The target was a type II toxin-antitoxin system VapC family toxin from the DPANN group.

Target sequence: MPILLDASFILAVDNERDIHHNKTPNAWIKIANGEYGQYFISDYIFDEISGVSLRKIGKEKTLNLCQRIIHDVPIINIDQHMFDEAWKIFTKTKLNLSFTDCTNIVLLKLINSKNIATFDKAFKEIKEINVIC

Starting nanobody, numbered sequentially along the chain: QVQLVESGGGLVQPGGSLRLSCAASGFTISDHYMSWVRQAPGEGFEWVSSITKDGRTLDGDSAKGRFTTSRDDAKNTLYLQMSNLQPEDTGVYYCATDLFRIPALKISSWGQGTQVTVSS

The two are predicted to dock like this:
């Protein structure tokens, strides 16, 4: 089954000064070696990566990271159908999930996967999702 | 051109010590984030430790308190000092460049590994 990489996970892997960096190595080595098949992101996740990275490490390093992602990581666009389904989840859930988190849930269902790499604790409360970290 | 060669592995009894070396050629190791990774028979890779470009060490759970990673820039060599070895430390030990970059598999270089066997 494929694996969705959340912004928090990618930023922690790529930046040795990130507060979560030391928590990523074993999970990342497995993902990079294909243990979960294809890893991917959404365009919403890319938006978060680029925005957070720009503020933390500046334009030059952010361009380097983003260019590597564009070249080598599949990016799935969130369309109107996915948006509408994510909105239904957002309005109904009692969990502390952002709207982007809800789009991650929709995307995982559509690709028939349970695997997400994230440091967002709210995902650990979702029984049908396998959190890799 | 770029080459990493691990050495120093062998058979050791539980509680013993070994020092692994990784000689690098074709590049300068202090320009890279360097890592030790191991693989036990029939298992996936496990991160052991890393040293950053500026010399900070980062230790995985299995290495904490027992293993020390160091670098000799003059010899262009990475070291792993292992102590209090146990049977679960058995495996092939690799040194690798730049594992914590996306995409790791395209930009990292790996040695062929050195076997460590801990057995009574």
């Amino acid at each position: 089954m494929p694996i969705l990489l959340d912004a928090s996970f990618i930023l922690a892997v790529d930046n040795e000064r990130d507060i979560h960096h030391n928590k990523t190595p074993n999970a990342w080595i497995k993902i990079a070696n294909g243990e979960y098949g294809q890893y991917f992101i959404s365009d919403y996740i890319f938006d978060e990566i680029s925005g957070v990275s720009l503020r933390k490490i500046g334009k030059e390093k952010t361009l380097n990271l983003c260019q590597r992602i564009i070249h080598d990581v599949p990016i799935i666009n969130i369309d109107q159908h996915m948006f509408d389904e994510a909105w239904k989840i957002f309005t109904k859930t009692k969990l502390n999930l952002s709207f982007t988190d809800c789009t991650n849930i929709v995307l995982l269902k559509l690709i028939n996967s349970k695997n997400i790499a994230t440091f967002d604790k709210a995902f650990k409360e979702i029984k049908e999702i396998n959190v890799i970290c | 051109q770029v080459q990493l060669v691990e050495s120093g592995g062998g058979l050791v009894q539980p509680g013993g010590s070994l020092r692994l070396s990784c000689a690098a050629s074709g590049f300068t190791i202090s320009d890279h984030y360097m890592s030790w990774v191991r693989q036990a028979p029939g298992e996936g890779f496990e991160w052991v430790s890393s040293i950053t470009k500026d010399g900070r060490t980062l230790d995985g759970d299995s290495a904490k308190g027992r293993f020390t990673t160091s670098r000799d820039d003059a010899k262009n060599t990475l070291y792993l000092q292992m102590s209090n070895l146990q049977p679960e430390d058995t495996g092939v030990y690799y040194c690798a460049t730049d594992l914590f970059r996306i995409p790791a598999l395209k930009i990292s270089s790996w040695g062929q590994g050195t076997q460590v066997t801990v057995s009574s």

All structures and all effects of the substitutions described here were computed, not measured.

Note on Ile102 to Phe, in the binder's CDR3: predicted binding went up. Isoleucine had rested against the target's Trp28 and made backbone hydrogen bonds to Asp14 and Arg68. Phenylalanine kept all of this and also reached the target's Leu5, Ile10, Tyr39, Ile69 and Val73. The larger ring probably filled a hydrophobic pocket that isoleucine had left partly empty. Although the binder's Lys106 lost its salt bridge to the target's Asp72, this mutant became the best design so far.

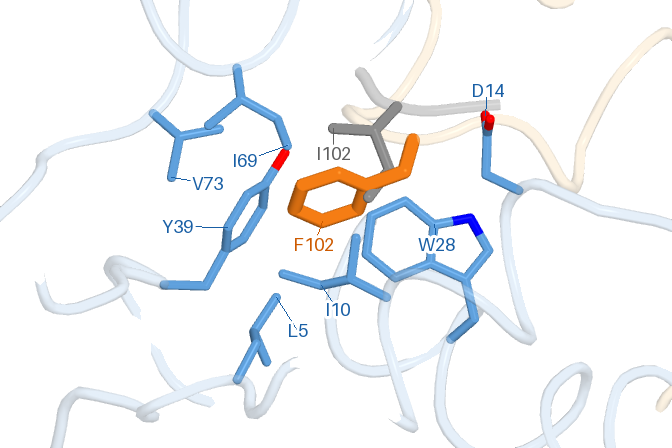
Ile102 to Phe, with the old side chain in gray, the new one in orange, and target residues including Leu5, Ile10, Trp28, Ile69 and Val73 in blue. Dashes in these pictures mark polar contacts in a single prediction; the text counts only contacts that most of the models share.

Modelled binding after Arg56 to Trp, in CDR2, was weaker. Arginine had sat near the target's Arg17, a pairing of like charges that looked unfavorable. Tryptophan removed that pairing but found no lasting partner, and the binder's Leu58 came away from the target's Asn22. Arginine may have helped position this loop despite its charge, and it was retained.

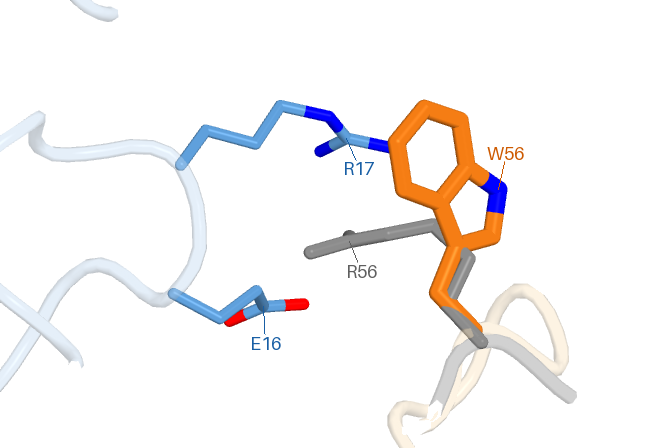
Arg56 to Trp, near the target's Glu16 and Arg17.

Binding-wise, the mutant combining Leu58 to Ser in CDR2 with Phe100 to Asn and Arg101 to Gln in CDR3 was predicted to be impaired. Serine still met the target's Asn22, as leucine had. Phe100, however, had covered the target's His21, Pro25, Trp28 and Ile29, whereas asparagine only grazed Val13, Asp14, Glu16 and His21. Glutamine likewise traded arginine's close contact with the target's Arg68 for glancing ones. Lost nonpolar packing was a likely cause, though the substitutions could not be judged separately. None was kept.

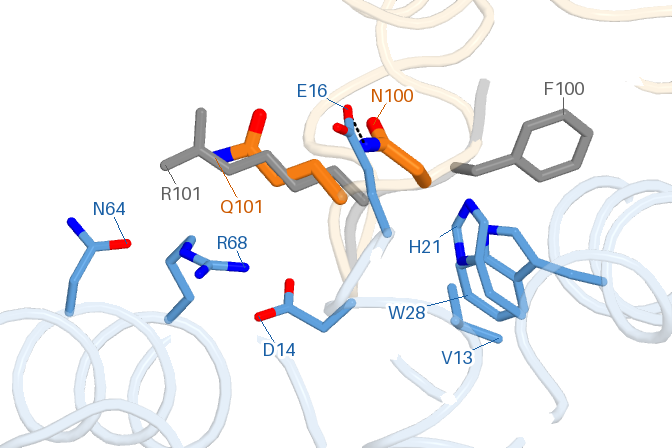
Phe100 to Asn and Arg101 to Gln, with target residues including Val13, His21, Trp28 and Arg68.

The modelled interface after Thr52 to Asn in CDR2, together with Leu99 to Thr and Ala104 to Val in CDR3, was plausibly far less stable. Thr52 had lain against the target's Glu16, Leu99 had made a backbone hydrogen bond to Trp28, and Ala104 had touched Trp28 and Ala32 while its backbone bonded to Tyr39. The mutant could not be placed reliably on the target, so there were no new contacts to explain the loss. It was set aside.

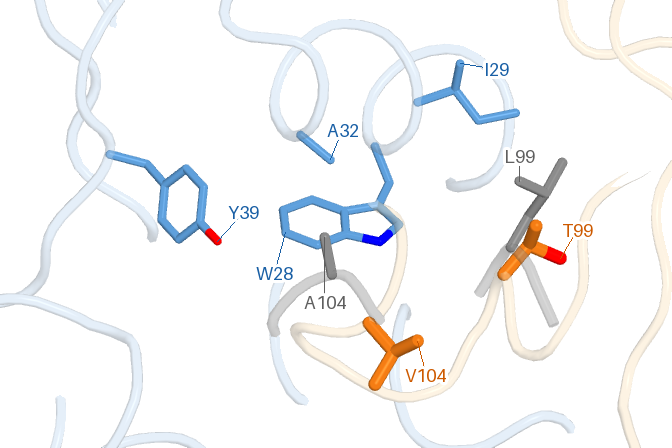
Ala104 to Val and Leu99 to Thr, beside the target's Trp28, Ile29, Ala32 and Tyr39.

When Tyr33 to Phe was introduced in CDR1, the computed verdict for binding was severe impairment. Both rings lay against the target's Glu16 and His21, but only tyrosine had a hydroxyl with which to hydrogen bond to His21. The binder's Leu58 also lost the target's Asn22, and Ala104 lost its backbone bond to the target's Tyr39. The hydroxyl appeared to matter, since the ring alone did not suffice, and tyrosine stayed.

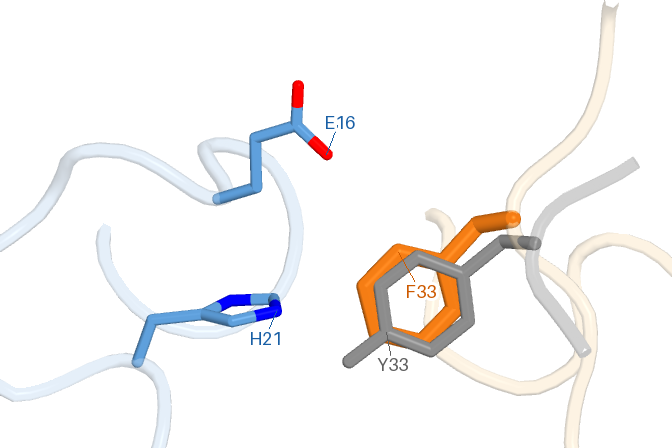
Tyr33 to Phe, beside the target's Glu16 and His21.

Arg56 to Asp in the binder's CDR2 was expected to lower affinity for the target sharply. Reversing the charge might have produced a salt bridge with the target's Arg17, but the short aspartate made no persistent contact. Leu58 again left the target's Asn22, and Tyr33 lost its packing against the target's His21. The target's acidic Glu16 was also nearby, which might have suited arginine better than either replacement. Arg56 remained.

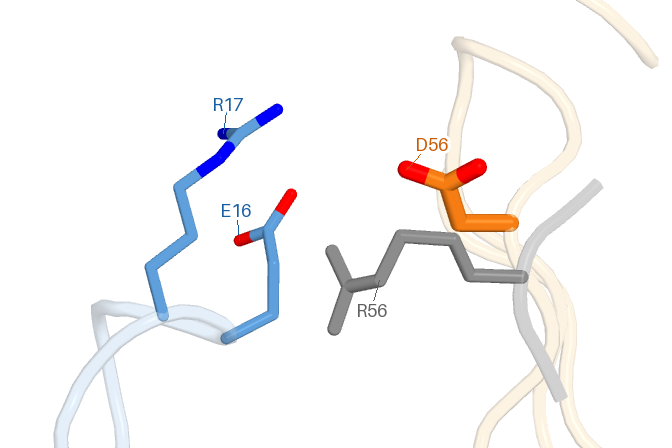
Arg56 to Asp, near the target's Glu16 and Arg17.

Note on Leu58 to Asn, in CDR2: predicted binding went down. Asparagine touched the target's Asn22 just as leucine had, but the polar pairing brought no new hydrogen bond, and the binder's Tyr33 stopped packing against the target's His21. Leucine may have given this edge of the interface better support, though the contacts offered only a thin explanation. The substitution was dropped.

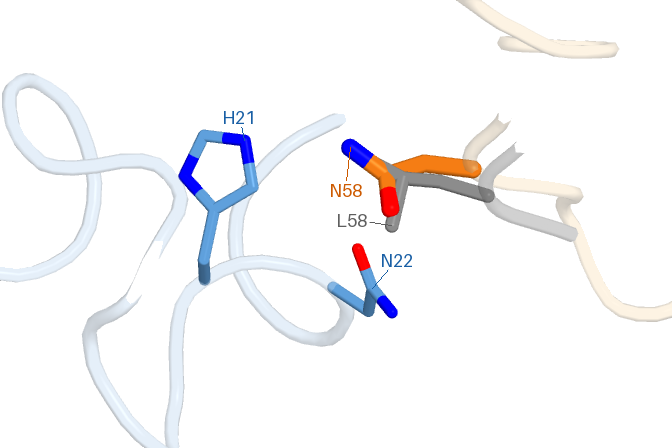
Leu58 to Asn, beside the target's His21 and Asn22.

Computed binding after Pro103 to Gln, in CDR3, was much weaker. Proline had nestled among the target's Tyr39, Arg68, Asp72 and Val73, and glutamine kept only Asp72. The neighbors suffered too, with Phe100 losing the target's Ile29 and Phe102 losing Asp14 and Tyr39 as packing partners. Proline restricts the backbone, so it probably held the loop in a shape that presented both rings to the target. It was left in place.

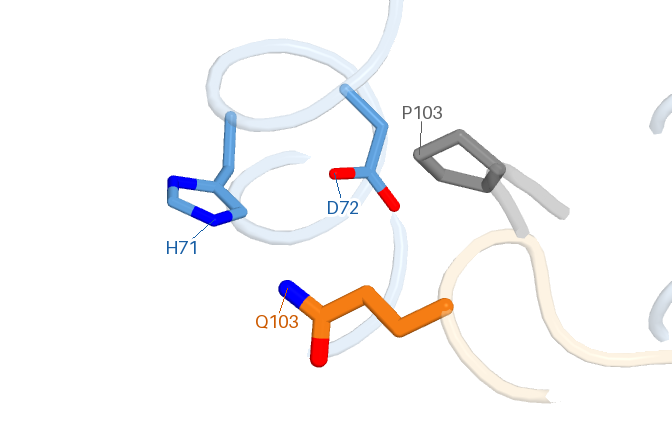
Pro103 to Gln, with the old binder laid onto the new pose, near the target's His71 and Asp72.

Binding-wise, the mutant carrying Ile29 to Leu in CDR1, Lys53 to Ser in CDR2 and Ile107 to Asp in CDR3 was predicted to be improved. None of these binder positions held a consistent contact with the target, before or after. Elsewhere, Phe100 and Phe102 both gained the target's Val13 and Pro103 gained Trp28, while Leu58 lost Asn22, and Phe102 and Ala104 lost Tyr39. CDR3 seemed to have settled differently, but no single substitution could be credited. All three were carried forward into the best design so far.

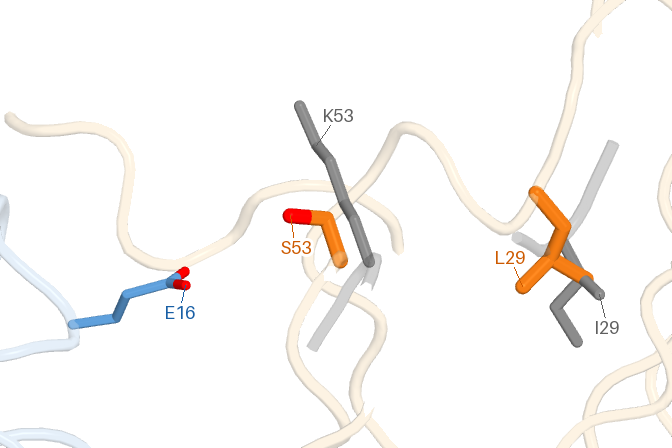
Lys53 to Ser and Ile29 to Leu in the binder, shown with the target's Glu16.

The modelled interface after Ala104 to Gly, in CDR3, was plausibly more stable. Alanine had by then only brushed the target's Trp28, and glycine had no regular contact at all. Leu58 regained the target's Asn22, while Leu99 lost its backbone bond to Trp28 and Pro103 lost Tyr39. These shifts did not account for the gain. Glycine allows backbone angles that other residues resist, and it may have eased the turn after Phe102 and Pro103. This mutant became the best design so far.

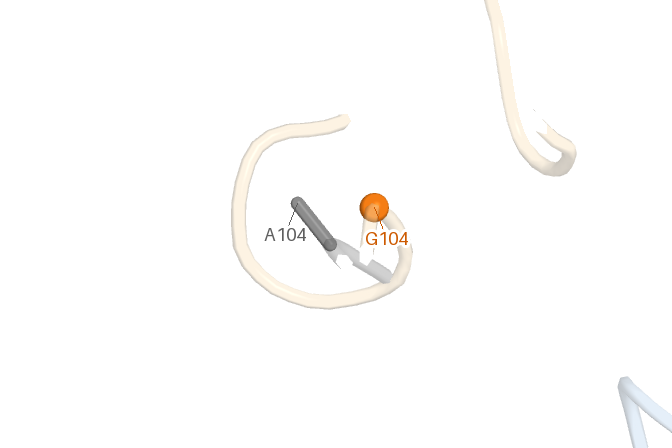
Ala104 to Gly, with no target residue close enough to be drawn.

When Lys106 to Arg was introduced in CDR3, the predicted verdict for binding was essentially no change. In the best design so far, lysine was once again forming a salt bridge with the target's Asp72, and arginine formed the same bridge. Either long, positive side chain apparently served, and lysine was kept.

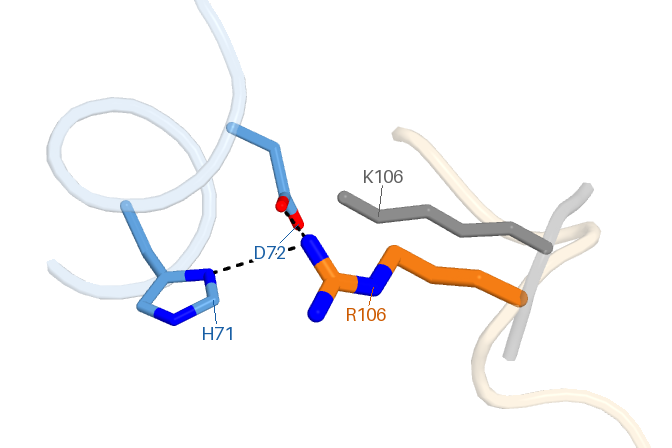
Lys106 to Arg, beside the target's His71 and Asp72.

Pro103 to Met in the binder's CDR3 was expected to lower affinity for the target greatly. Proline had contacted the target's Trp28, Arg68, Asp72 and Val73, whereas methionine leaned only on Arg68 and made a backbone hydrogen bond to Trp28. Phe100 lost the target's Val13, and Arg101 lost both its hydrogen bond to Asn64 and its packing with Arg68. A flexible nonpolar chain seemed no better able than glutamine to preserve the loop's shape, so proline stayed.

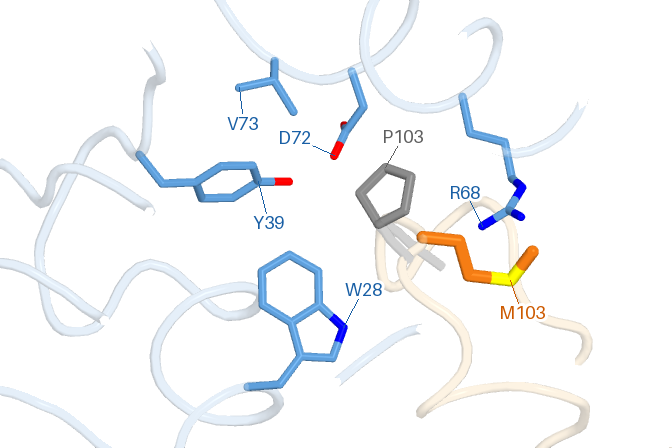
Pro103 to Met, among the target's Trp28, Tyr39, Arg68, Asp72 and Val73.

Note on Leu58 to Phe in CDR2, with Leu105 to Arg and Lys106 to Arg in CDR3: predicted binding went down. Phenylalanine added the target's His21 to the existing contact with Asn22. Arg105 replaced leucine's nonpolar contact with the target's Ala32 by a hydrogen bond to its backbone, and Arg106 kept the bridge to Asp72. The contacts gave no clear reason for the decline. Since Lys106 to Arg had been neutral alone, the cost probably lay at position 58, position 105 or both. The mutant was not taken further.

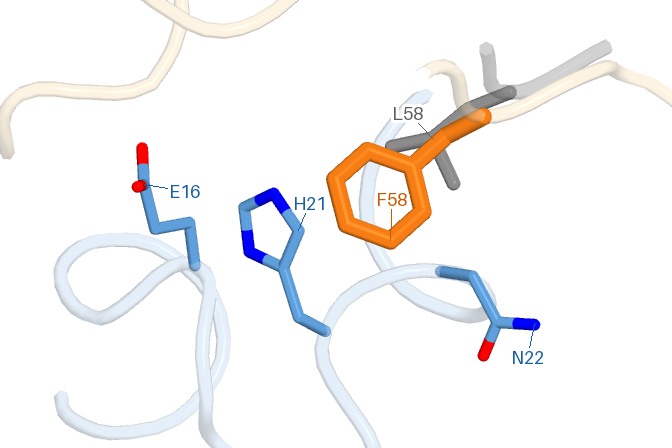
Leu58 to Phe, beside the target's Glu16, His21 and Asn22.

Modelled binding after Ser53 to Lys in CDR2, with Phe102 to Asn and Pro103 to Tyr in CDR3, was far weaker. In the best design so far, Ser53 hydrogen bonded to the target's Glu16, which lysine merely skimmed. Asn102 gave up the hydrophobic pocket and the backbone bonds to the target's Asp14 and Arg68, keeping only faint contact with Trp28 and Asp72. Tyr103 took over part of the pocket, meeting the target's Ile10, Trp28, Leu65 and Val73. An aromatic ring supplied from the next position apparently could not make up for the combined losses, and the mutant was discarded.

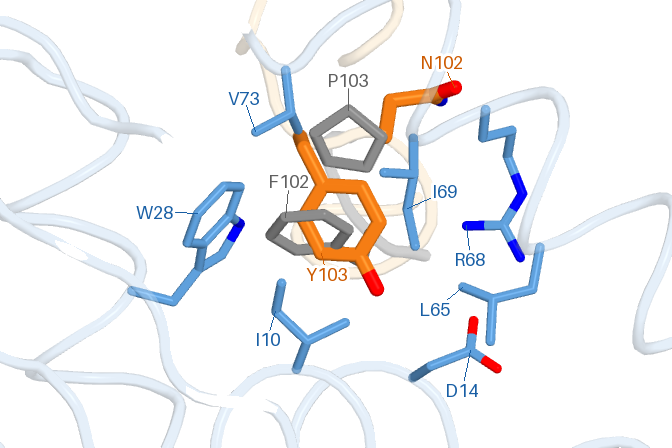
Pro103 to Tyr and Phe102 to Asn, with target residues including Ile10, Asp14, Trp28, Leu65 and Val73.

Binding-wise, the CDR3 mutant with Phe100 to Ile, Phe102 to Leu and Asp107 to Pro was predicted to be badly impaired. Ile100 kept the target's Val13 and Pro25 but lost Trp28. Leu102 reached only Trp28 and Ile69, without the backbone bonds to Asp14 and Arg68. Pro107 removed a negative charge near the target's Asp72 but made no contact of its own. The substitutions were not separated, yet the result fitted the idea that smaller aliphatic side chains underfilled this surface. None was adopted.

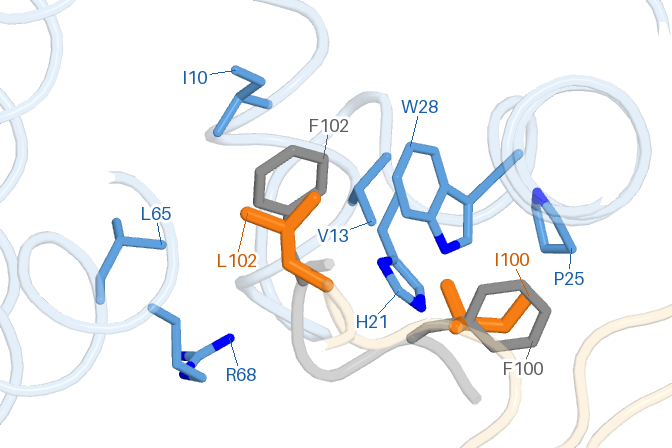
Phe102 to Leu and Phe100 to Ile, with target residues including Ile10, Val13, Pro25, Trp28 and Leu65.

The computed interface after Ser53 to Ala in CDR2, plus Leu99 to Gln and Pro103 to Ala in CDR3, was plausibly much less stable. Ala53 lacked the hydroxyl that had bonded to the target's Glu16. Gln99, like leucine, made only light contact around the target's Trp28 and Ile29. Ala103 kept Asp72 but lost Trp28, Arg68 and Val73, and Phe100 again left the target's Val13. This resembled earlier proline replacements, although the other substitutions may have contributed. The best design so far was unchanged.

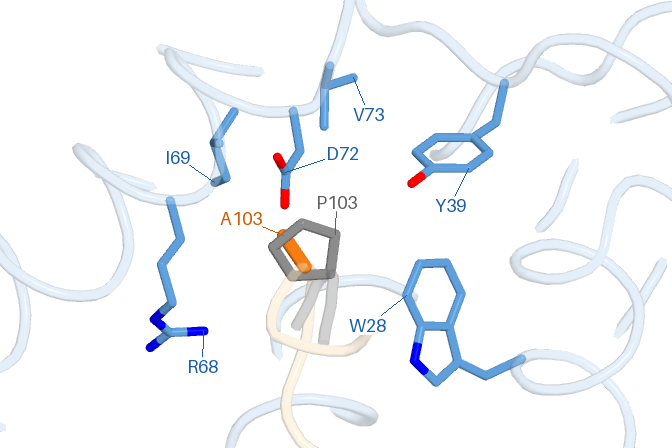
Pro103 to Ala, with target residues including Trp28, Arg68, Asp72 and Val73.

When Pro103 to Thr was introduced in CDR3, the predicted verdict for binding was impairment. Of proline's partners on the target, threonine retained only Asp72, and Phe100 lost the target's Val13. The penalty was smaller than with glutamine or methionine, perhaps because a compact, branched side chain restrained the backbone somewhat. Proline was still preferred and was kept.

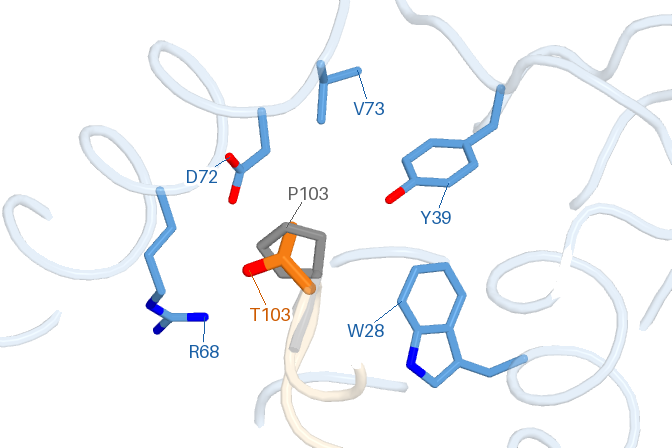
Pro103 to Thr, among the target's Trp28, Tyr39, Arg68, Asp72 and Val73.

Tyr33 to Asn in the binder's CDR1 was expected to lower affinity for the target. The short amide lost the packing and hydrogen bond with the target's His21 and scarcely reached Glu16. Phe100 also lost the target's Trp28, while Trp47 gained Asn22 and Arg56 gained packing with Arg17. Those gains may have softened the loss, which was milder than phenylalanine had caused in an earlier design. Both replacements lacked the bond to His21, and tyrosine stayed.

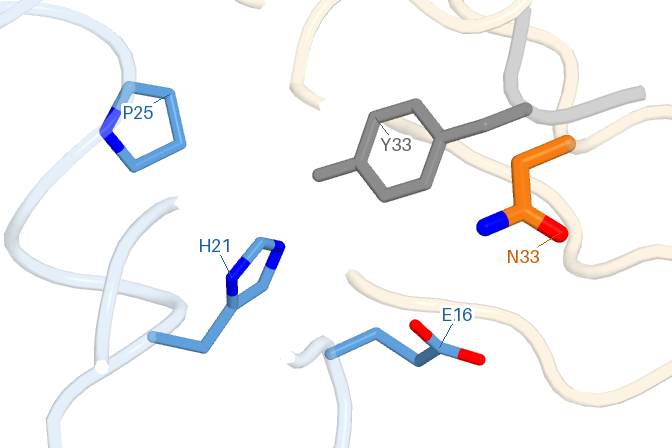
Tyr33 to Asn, near the target's Glu16, His21 and Pro25.

The best design overall carried Ile29 to Leu, Lys53 to Ser, Ile102 to Phe, Ala104 to Gly and Ile107 to Asp. It had a confidently modelled interface and was predicted to bind far better than the starting nanobody.

Final sequence: QVQLVESGGGLVQPGGSLRLSCAASGFTLSDHYMSWVRQAPGEGFEWVSSITSDGRTLDGDSAKGRFTTSRDDAKNTLYLQMSNLQPEDTGVYYCATDLFRFPGLKDSSWGQGTQVTVSS

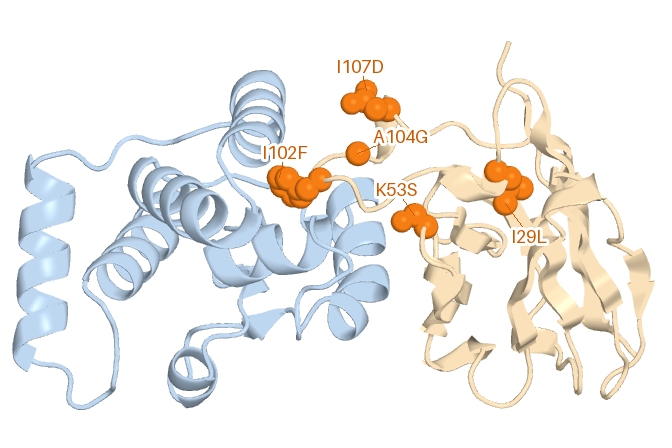
The whole final complex, with the target in pale blue, the binder in pale orange and the side chains that differ from the start as orange spheres.

The predictions favored a CDR3 that placed phenylalanine at position 102 in the target pocket lined by Leu5, Ile10, Val13, Trp28, Leu65, Ile69 and Val73, with backbone hydrogen bonds to Asp14 and Arg68. They favored proline at 103 and glycine at 104, probably for loop shape, and lysine or arginine at 106 opposite the target's Asp72. Phe100 covered the target's Val13, Pro25 and Trp28, and Arg101 bonded to Asn64, though neither was varied alone.

Outside CDR3, the predictions favored tyrosine at 33 for its hydrogen bond to the target's His21, arginine at 56, which bonded to the backbone of Glu16 in the final model, and leucine at 58 against Asn22. The binder's Ser53 and Asp54 added polar links to Glu16 and Arg17 respectively, while the unvaried framework residues Val37, Phe45 and Trp47 covered the target's Pro25, Ile29 and Asn33. The changes to avoid, by these predictions, were replacing Pro103, shrinking the CDR3 aromatic rings, removing the Tyr33 hydroxyl, and exchanging Arg56 merely because a like charge lay nearby.